The target is a SnoaL-like protein from Marinicella, or possibly one domain of it: MNNDPLKITELYFNLSNQANLNAIELLFHPEATYSSAHTGLYYGIDDIMAMMKKFFDQFSSIHWQINAMKATDQHITETEFTCLTTDHSGVVVERSGVERLVVVDALIRHVEVR

The starting antibody Fv, numbered sequentially along each chain: VH: EVQLVESGGGLVQPGGSLRLSCAASGYTRSSIARNWVRQAPGKGLEWVGDIYRWSPDANYNQNFKDRFTISRDKSKNTAYLQMNSLRAEDTAVYYCARTSRLRIRLIGMDYWGQGTLVTVSS VL: DIQMTQSPSSLSASVGDRVTITCRASESIDDNPFSVLNWFQQKPGKAPKLLIYSASYLQSGVPSRFSGSGSGTDFTLTISSLQPEDFATYYCHQESTTTSAFGQGTKVEIK

The predicted pose of the binder on its target:
């Protein structure tokens, strides 16, 4: 597995666009943390994955457009994104944000979404 | 320790249905999926499909997608294989196996049950 | 779907021989970072036993005479000095979080 935080972050967004929760789980350290202005605080992989499943289940489609991505230090990436969601009623919502990942030894230790 | 026990095999007529169960004992955070693998008499191993604990849907070998359904009951730590429209060529030993992880790596099918025989015959 | 092709289909060897079994994937394993190549041993009437995971990592409890190598589409299982208990059928196996496939198997017989 590639240890480059940018490569791991690109993979994370790619898997999110595929709704591939099976592979997303493999990217997280078991004791990782997740902080989202929209869904809240989560501690550990089981809570994070339960939150992600619940989030993705709301939509018939989700697309994350990466507008910019950079490494801000050896372990931290920052991604500017636009997210397009379509719920099961066909309602389309577009939202922009910033997501920061802390990546150590090819595992995500923390995610911060705006 | 992790143990996997298959059940539900037996004799069934062509066109019939059968549901197999795979009960697991022992929980670990490293256990991420349950697989069904079959082996016809004198033949090799054939993956049937799997179900991951966070996926909305099971994954299937394309050859079985229309006739077989994999599901799970989290409260019983049990996975199921529902087989419909059975044919003679479905006669096989059906194994349950788990997929585990060690850090970022998959350790595919590190624990297997002993298998349950399904015989499809007139 | 990735198809796995093993070679040879069967072989005969003496105790102490070096045995090499190859496995070729129809697509590169390296294209998907979660796609891994595993090796299994199966004896008659028994469930398969994992030997090697992720091409080259030895599963716990497996003798060190077993080793795996390769990348991309070409992978090898090696038994450095064949023992009487190594009399079995060997399978390569590809899996990812969405797919899984076994090779057709290689039967190893002792002369």
């Amino acid at each position: 597995m590639n240890n480059d935080p940018l490569k791991i972050t690109e993979l994370y967004f790619n898997l999110s666009n595929q709704a591939n929760l099976n592979a997303i789980e493999l990217l997280f350290h078991p004791e990782a943390t997740y902080s989202s202005a929209h869904t809240g605080l989560y501690y550990g992989i089981d809570d994070i994955m339960a939150m992600m499943k619940k989030f993705f289940d709301q939509f018939s489609s989700i697309h994350w457009q990466i507008n910019a991505m950079k490494a801000t230090d050896q372990h931290i990436t920052e991604t500017e994104f636009t997210c397009l969601t379509t719920d099961h009623s066909g309602v389309v919502v577009e939202r922009s944000g910033v997501e920061r990942l802390v990546v150590v030894d090819a595992l995500i230790r923390h995610v911060e979404v705006r | 320790e992790v143990q996997l026990v298959e059940s539900g095999g037996g004799l069934v007529q062509p066109g019939g249905s059968l549901r197999l169960s795979c009960a697991a004992s022992g929980y670990t955070r490293s256990s991420i999926a349950r697989n069904w693998v079959r082996q016809a008499p004198g033949k090799g191993l054939e993956w049937v499909g799997d179900i991951y604990r966070w996926s909305p849907d099971a994954n299937y070998n394309q050859n079985f997608k229309d006739r077989f359904t994999i599901s799970r009951d989290k409260s019983k730590n049990t996975a199921y294989l529902q087989m419909n429209s059975l044919r003679a060529e479905d006669t096989a030993v059906y194994y349950c196996a788990r997929t585990s992880r060690l850090r970022i790596r998959l350790i595919g099918m590190d624990y297997w049950g002993q298998g349950t025989l399904v015989t499809v015959s007139s | 779907d990735i198809q796995m092709t093993q070679s040879p289909s069967s072989l005969s060897a003496s105790v102490g021989d070096r045995v090499t079994i190859t496995c070729r994937a129809s697509e590169s394993i390296d294209d998907n970072p979660f796609s891994v190549l595993n090796w299994f041993q199966q004896k008659p009437g028994k469930a398969p036993k994992l030997l090697i995971y992720s091409a080259s990592y030895l599963q716990s409890g497996v003798p060190s005479r077993f080793s795996g190598s390769g990348s991309g589409t070409d992978f090898t299982l090696t038994i450095s000095s064949l023992q009487p208990e190594d009399f079995a059928t060997y399978y390569c196996h590809q899996e990812s979080t969405t797919t899984s496939a076994f090779g057709q198997g290689t039967k190893v017989e002792i002369k």

All structures are predictions, and every change in binding is a computer model's assessment of them rather than a measurement.

The first candidate carries heavy R53P in CDR-H2, where Arg53 forms salt bridges with target Glu25 and Asp46. It comes out ahead in the prediction and becomes the baseline. Pro53 only grazes Asp46, but neighboring heavy Trp54 gains packing against target Leu21 and Asn22 and a hydrogen bond to Glu25. Proline restricts the backbone, which may seat the tryptophan well enough to outweigh the lost salt bridges.

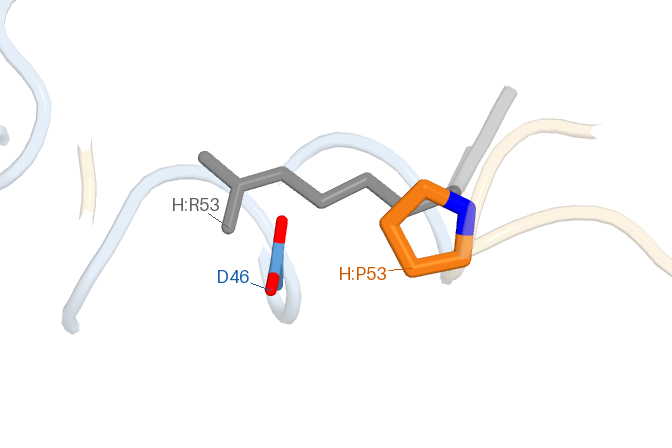
Heavy R53P near target Asp46, with the old binder laid onto the new pose, the old side chain gray, the new one orange and target residues blue. Dashes in these pictures mark polar contacts in a single prediction; only those that persist from model to model count as bonds in the text.

Heavy I104R replaces a CDR-H3 isoleucine that packs against target Leu26 and Leu27. The prediction puts this candidate ahead, and the mutation is kept. Arg104 lies against target Met1, Leu27 and Leu107 and hydrogen-bonds to the backbone of Met1, Asn2 and Ala106. Arginine probably fits because its long stem preserves hydrophobic contact while its tip reaches backbone carbonyls.

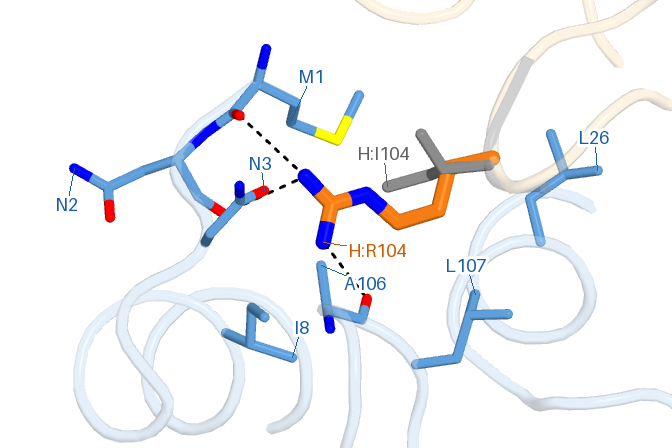
Heavy I104R with target Met1, Asn2, Leu26, Ala106 and Leu107.

Light T97V alters a CDR-L3 threonine that rests on target Asn22 and Ala23 and makes a backbone hydrogen bond with Asn22. The candidate falls far behind in the prediction. The model cannot place it reliably, so its contacts are unknown. Valine has nearly the same shape, which suggests that the threonine hydroxyl matters in this polar setting.

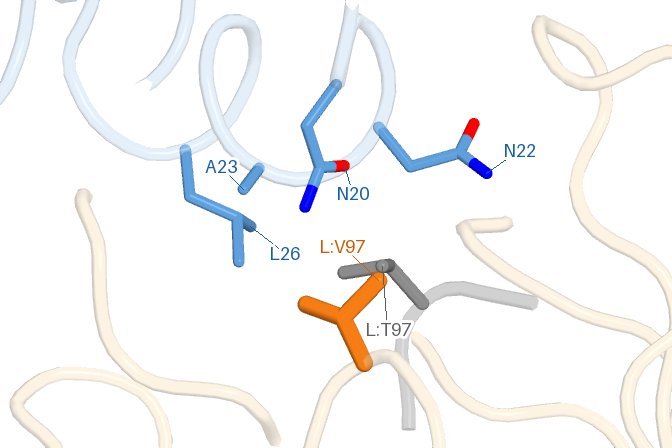
Light T97V with target Asn20, Asn22, Ala23 and Leu26.

Heavy R103G removes a CDR-H3 side chain that hydrogen-bonds to the backbone of target Asp105. This candidate comes out far behind in the prediction. Gly103 only brushes target Leu26 and Leu107. Heavy Arg104 gains packing on target Ala106 and light Phe34 on Leu11, but heavy Ile32 loses its packing on Glu25, and heavy Trp54 on Leu21 and Asn22. The cost may lie in this wider shift more than in the lost bond.

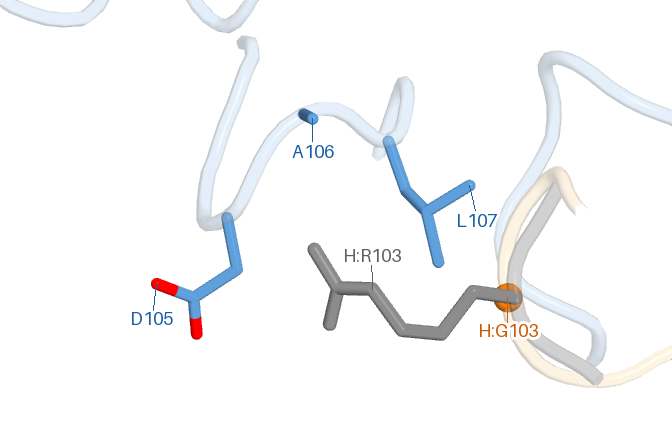
Heavy R103G with target Asp105, Ala106 and Leu107.

Heavy R104F puts an aromatic ring in place of the arginine that bonds to the backbone of target Met1, Asn2 and Ala106. The prediction leaves it far behind the baseline, with no dependable binding arrangement. Phenylalanine cannot donate those hydrogen bonds, and its rigid ring may fit poorly.

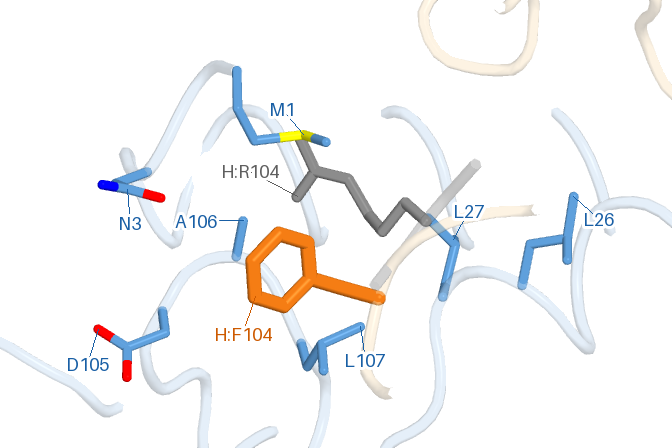
Heavy R104F with target Met1, Leu27, Ala106 and Leu107.

Heavy R104H exchanges the same arginine, which also packs on target Met1, Leu27 and Leu107, for a polar ring. It too lands far behind in the prediction. His104 retains only the Met1 packing, and light Thr98 loses its packing on target Asn22. Histidine can donate hydrogen bonds but is probably too short to span this site.

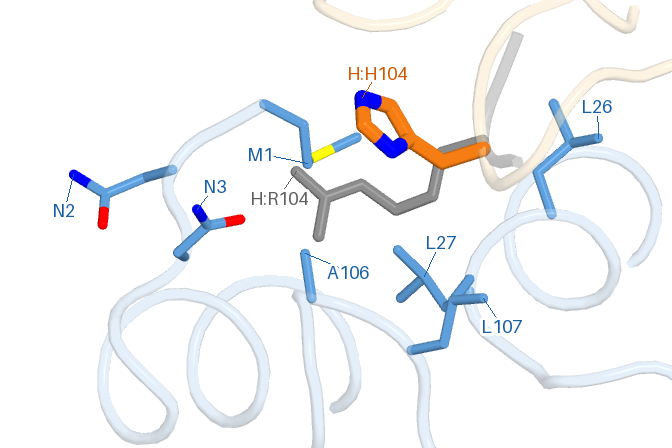
Heavy R104H with target Met1, Asn2, Leu27, Ala106 and Leu107.

Heavy W54L shrinks the tryptophan that hydrogen-bonds to target Glu25 and covers parts of two helices, from Leu21 and Asn22 across to Asp46, Met49, Ala50 and Lys53. The candidate comes out far behind in the prediction, and its placement is uncertain. Leucine is hydrophobic but lacks the indole's breadth and NH donor, which likely explains the drop.

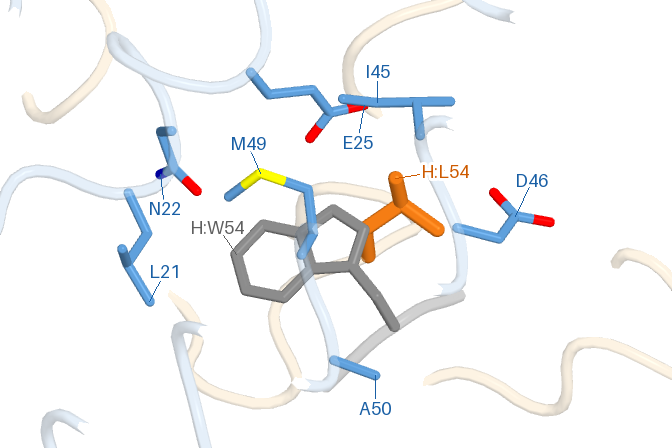
Heavy W54L with target Leu21, Asn22, Glu25, Asp46, Met49 and Ala50.

Heavy Y52R changes a CDR-H2 tyrosine that packs against target Asn22. This candidate moves ahead in the prediction and becomes the baseline. Arg52 keeps that packing and adds a hydrogen bond to Asn22 and a salt bridge with target Glu25. Heavy framework Lys74 also pairs with target Asp47, while light Thr98 loses its packing on Asn22. The gain plausibly comes from giving Glu25 a positive partner again, this time alongside Pro53.

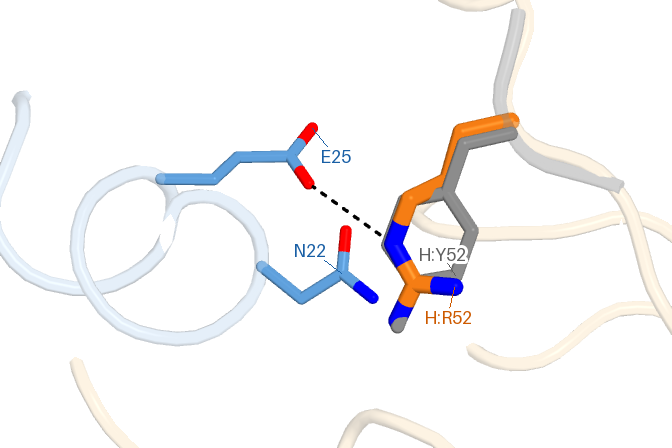
Heavy Y52R with target Asn22 and Glu25.

Heavy R29L replaces a CDR-H1 arginine that forms a salt bridge with target Glu31. The candidate comes out level in the prediction and is not kept. Leu29 packs against target Pro30 and Glu31, apparently a fair trade for the ion pair.

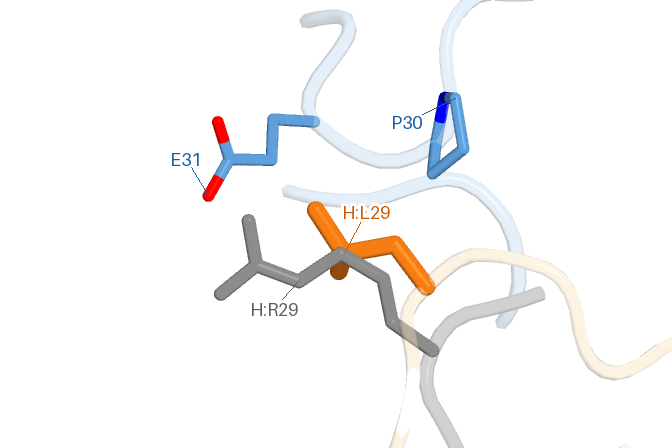
Heavy R29L with target Pro30 and Glu31.

Heavy R103G returns on the baseline containing Arg52, where Arg103 both packs on target Asp105 and bonds to its backbone. This time the prediction is about even, and the baseline stands. Gly103 again only skims target Leu26 and Leu107, but the contacts elsewhere hold. Arg52 may steady the complex enough to make Arg103 dispensable.

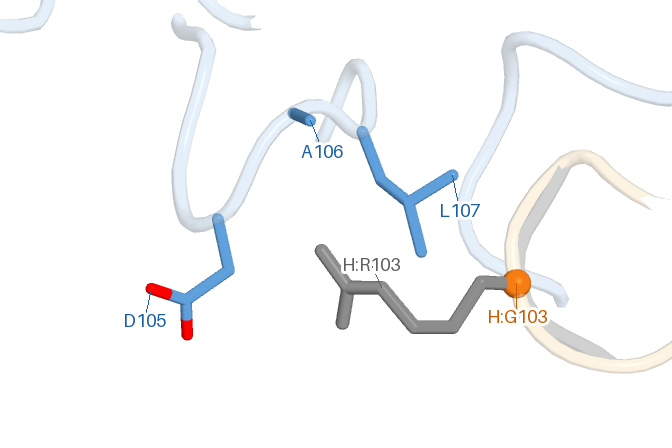
Heavy R103G with target Asp105, Ala106 and Leu107.

Heavy W54N substitutes a small amide for the tryptophan that spans the target helices and bonds to Glu25. It ends up far behind in the prediction, and the model settles on no trustworthy complex. A hydrogen-bond donor without the large ring appears insufficient.

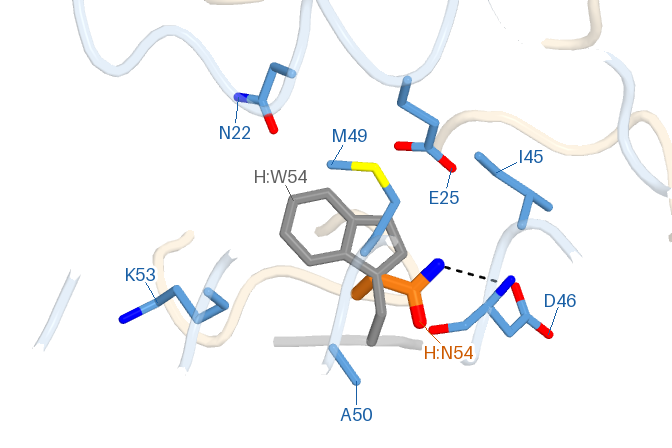
Heavy W54N with target Asn22, Glu25, Asp46, Met49, Ala50 and Lys53.

Light T98N changes a CDR-L3 threonine that now makes only glancing contact with target Asn22. The prediction shows essentially no change, and the mutation is set aside. Asn98 is just as marginal, so the position seems to contribute little.

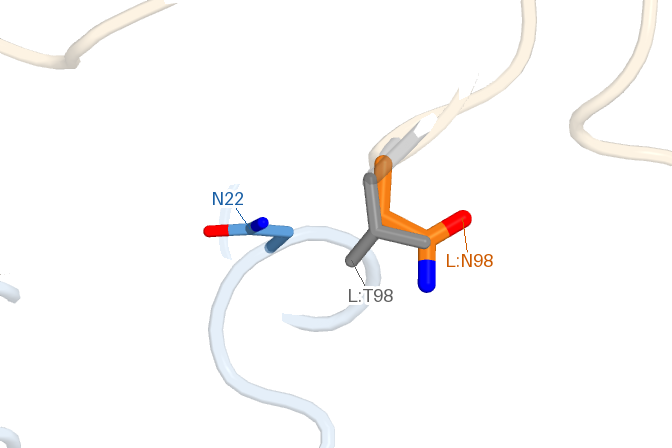
Light T98N with target Asn22.

Heavy N59Q lengthens a CDR-H2 asparagine that scarcely reaches target Asn22. The candidate stays on a par with the baseline in the prediction and is not adopted. Gln59 hydrogen-bonds to Asn22, but heavy Lys74 loses its salt bridge with target Asp47, and the two effects may cancel.

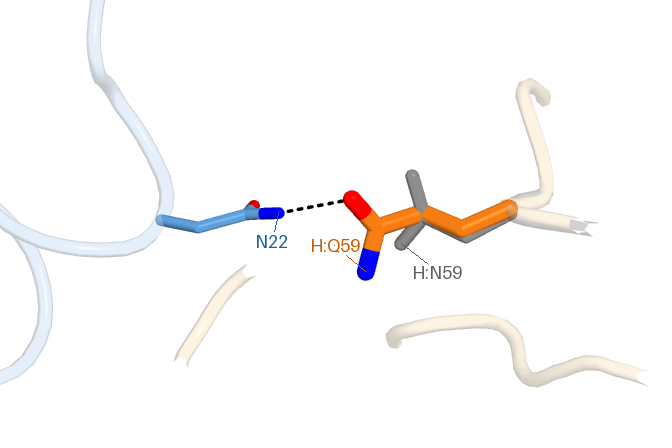
Heavy N59Q with target Asn22.

Heavy R52L replaces the arginine that hydrogen-bonds to target Asn22 and pairs with Glu25. The prediction places this candidate far behind. Leu52 hardly meets either residue, and new packing of heavy Pro56 on target Lys53 does not compensate. This polar patch appears to reward reach and positive charge.

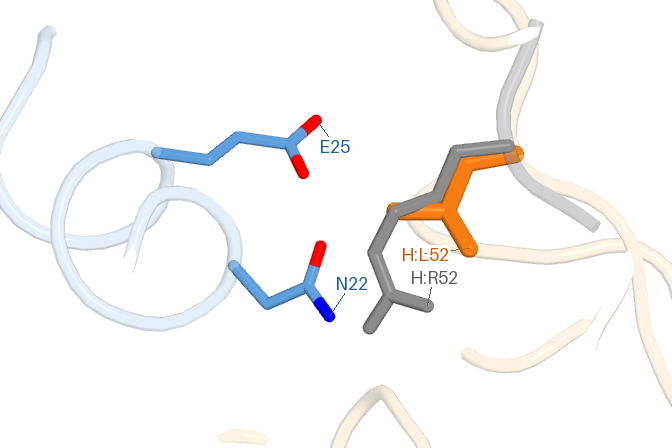
Heavy R52L with target Asn22 and Glu25.

Heavy W54I puts a branched side chain where tryptophan covers the target surface from Leu21 to Lys53. It comes out far behind in the prediction. Ile54 packs only on target Asp46 and Met49. Heavy Pro56 gains packing on target Lys53, but heavy Ile32 loses its packing on Glu25, and heavy Lys74 its salt bridge with Asp47. Like leucine and asparagine, isoleucine is probably too small to bridge the helices.

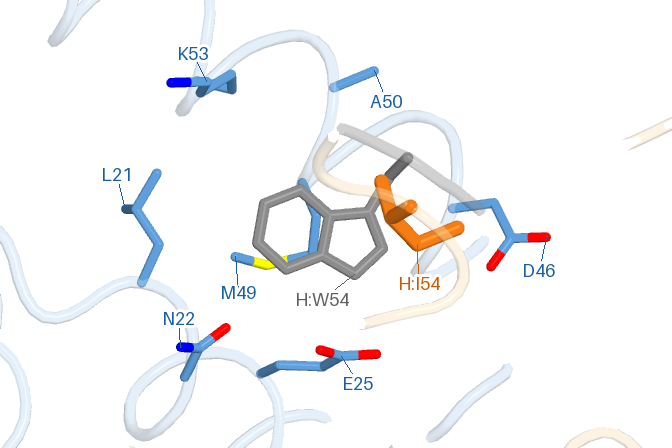
Heavy W54I with target Leu21, Asn22, Glu25, Asp46, Met49 and Lys53.

Heavy P56E introduces an acid at a CDR-H2 proline that lightly touches target Lys53. The candidate comes out behind in the prediction. Glu56 finds no lasting partner despite the nearby lysine. Heavy Arg52 gains a bond to the backbone of target Asn22, but heavy Lys74 separates from target Asp47. Losing the proline may loosen the loop.

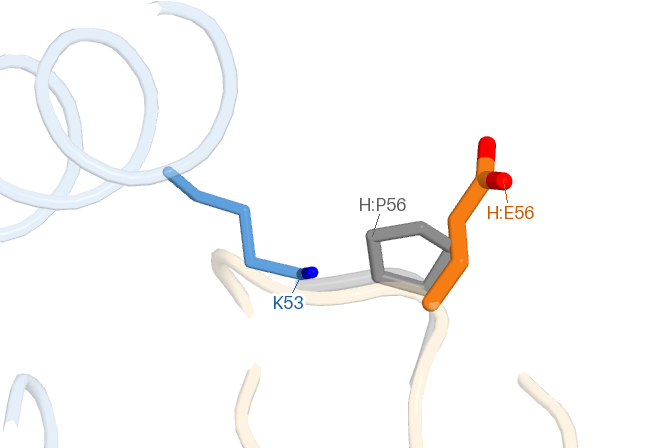
Heavy P56E with target Lys53.

The best design carries heavy Y52R+R53P+I104R and comes out far ahead of the start in the prediction, with a confidently modelled interface: VH: EVQLVESGGGLVQPGGSLRLSCAASGYTRSSIARNWVRQAPGKGLEWVGDIRPWSPDANYNQNFKDRFTISRDKSKNTAYLQMNSLRAEDTAVYYCARTSRLRRRLIGMDYWGQGTLVTVSS VL: DIQMTQSPSSLSASVGDRVTITCRASESIDDNPFSVLNWFQQKPGKAPKLLIYSASYLQSGVPSRFSGSGSGTDFTLTISSLQPEDFATYYCHQESTTTSAFGQGTKVEIK

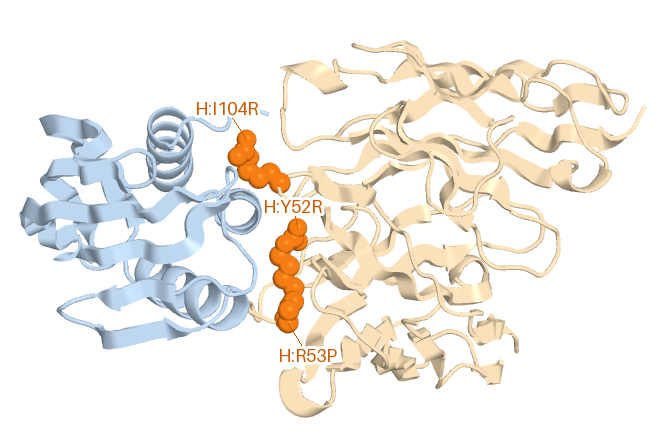
The whole final complex, with the target pale blue, the binder pale orange and the side chains that differ from the start as orange spheres.

For this target, the predictions favor a broad tryptophan at heavy 54 across the helices bearing Glu25 and Met49, with proline before it and preferably at heavy 56. They favor arginine at heavy 52 for target Asn22 and Glu25, arginine at heavy 104 for the backbone and hydrophobic side chains around target Met1 and Leu107, and threonine at light 97 beside Asn22. The modelled interface also rests on positions that were not varied: heavy Arg101 bonds to the backbone of target Glu25, Leu26 and Phe28, while heavy Ile32, heavy Leu106 and light Phe34 gather around Leu26.

Heavy 29, heavy 59 and light 98 tolerate the substitutions tried, and heavy 103 accepts glycine only with Arg52 present. The predictions argue against smaller residues at heavy 54, phenylalanine or histidine at heavy 104, leucine at heavy 52, glutamate at heavy 56 and valine at light 97.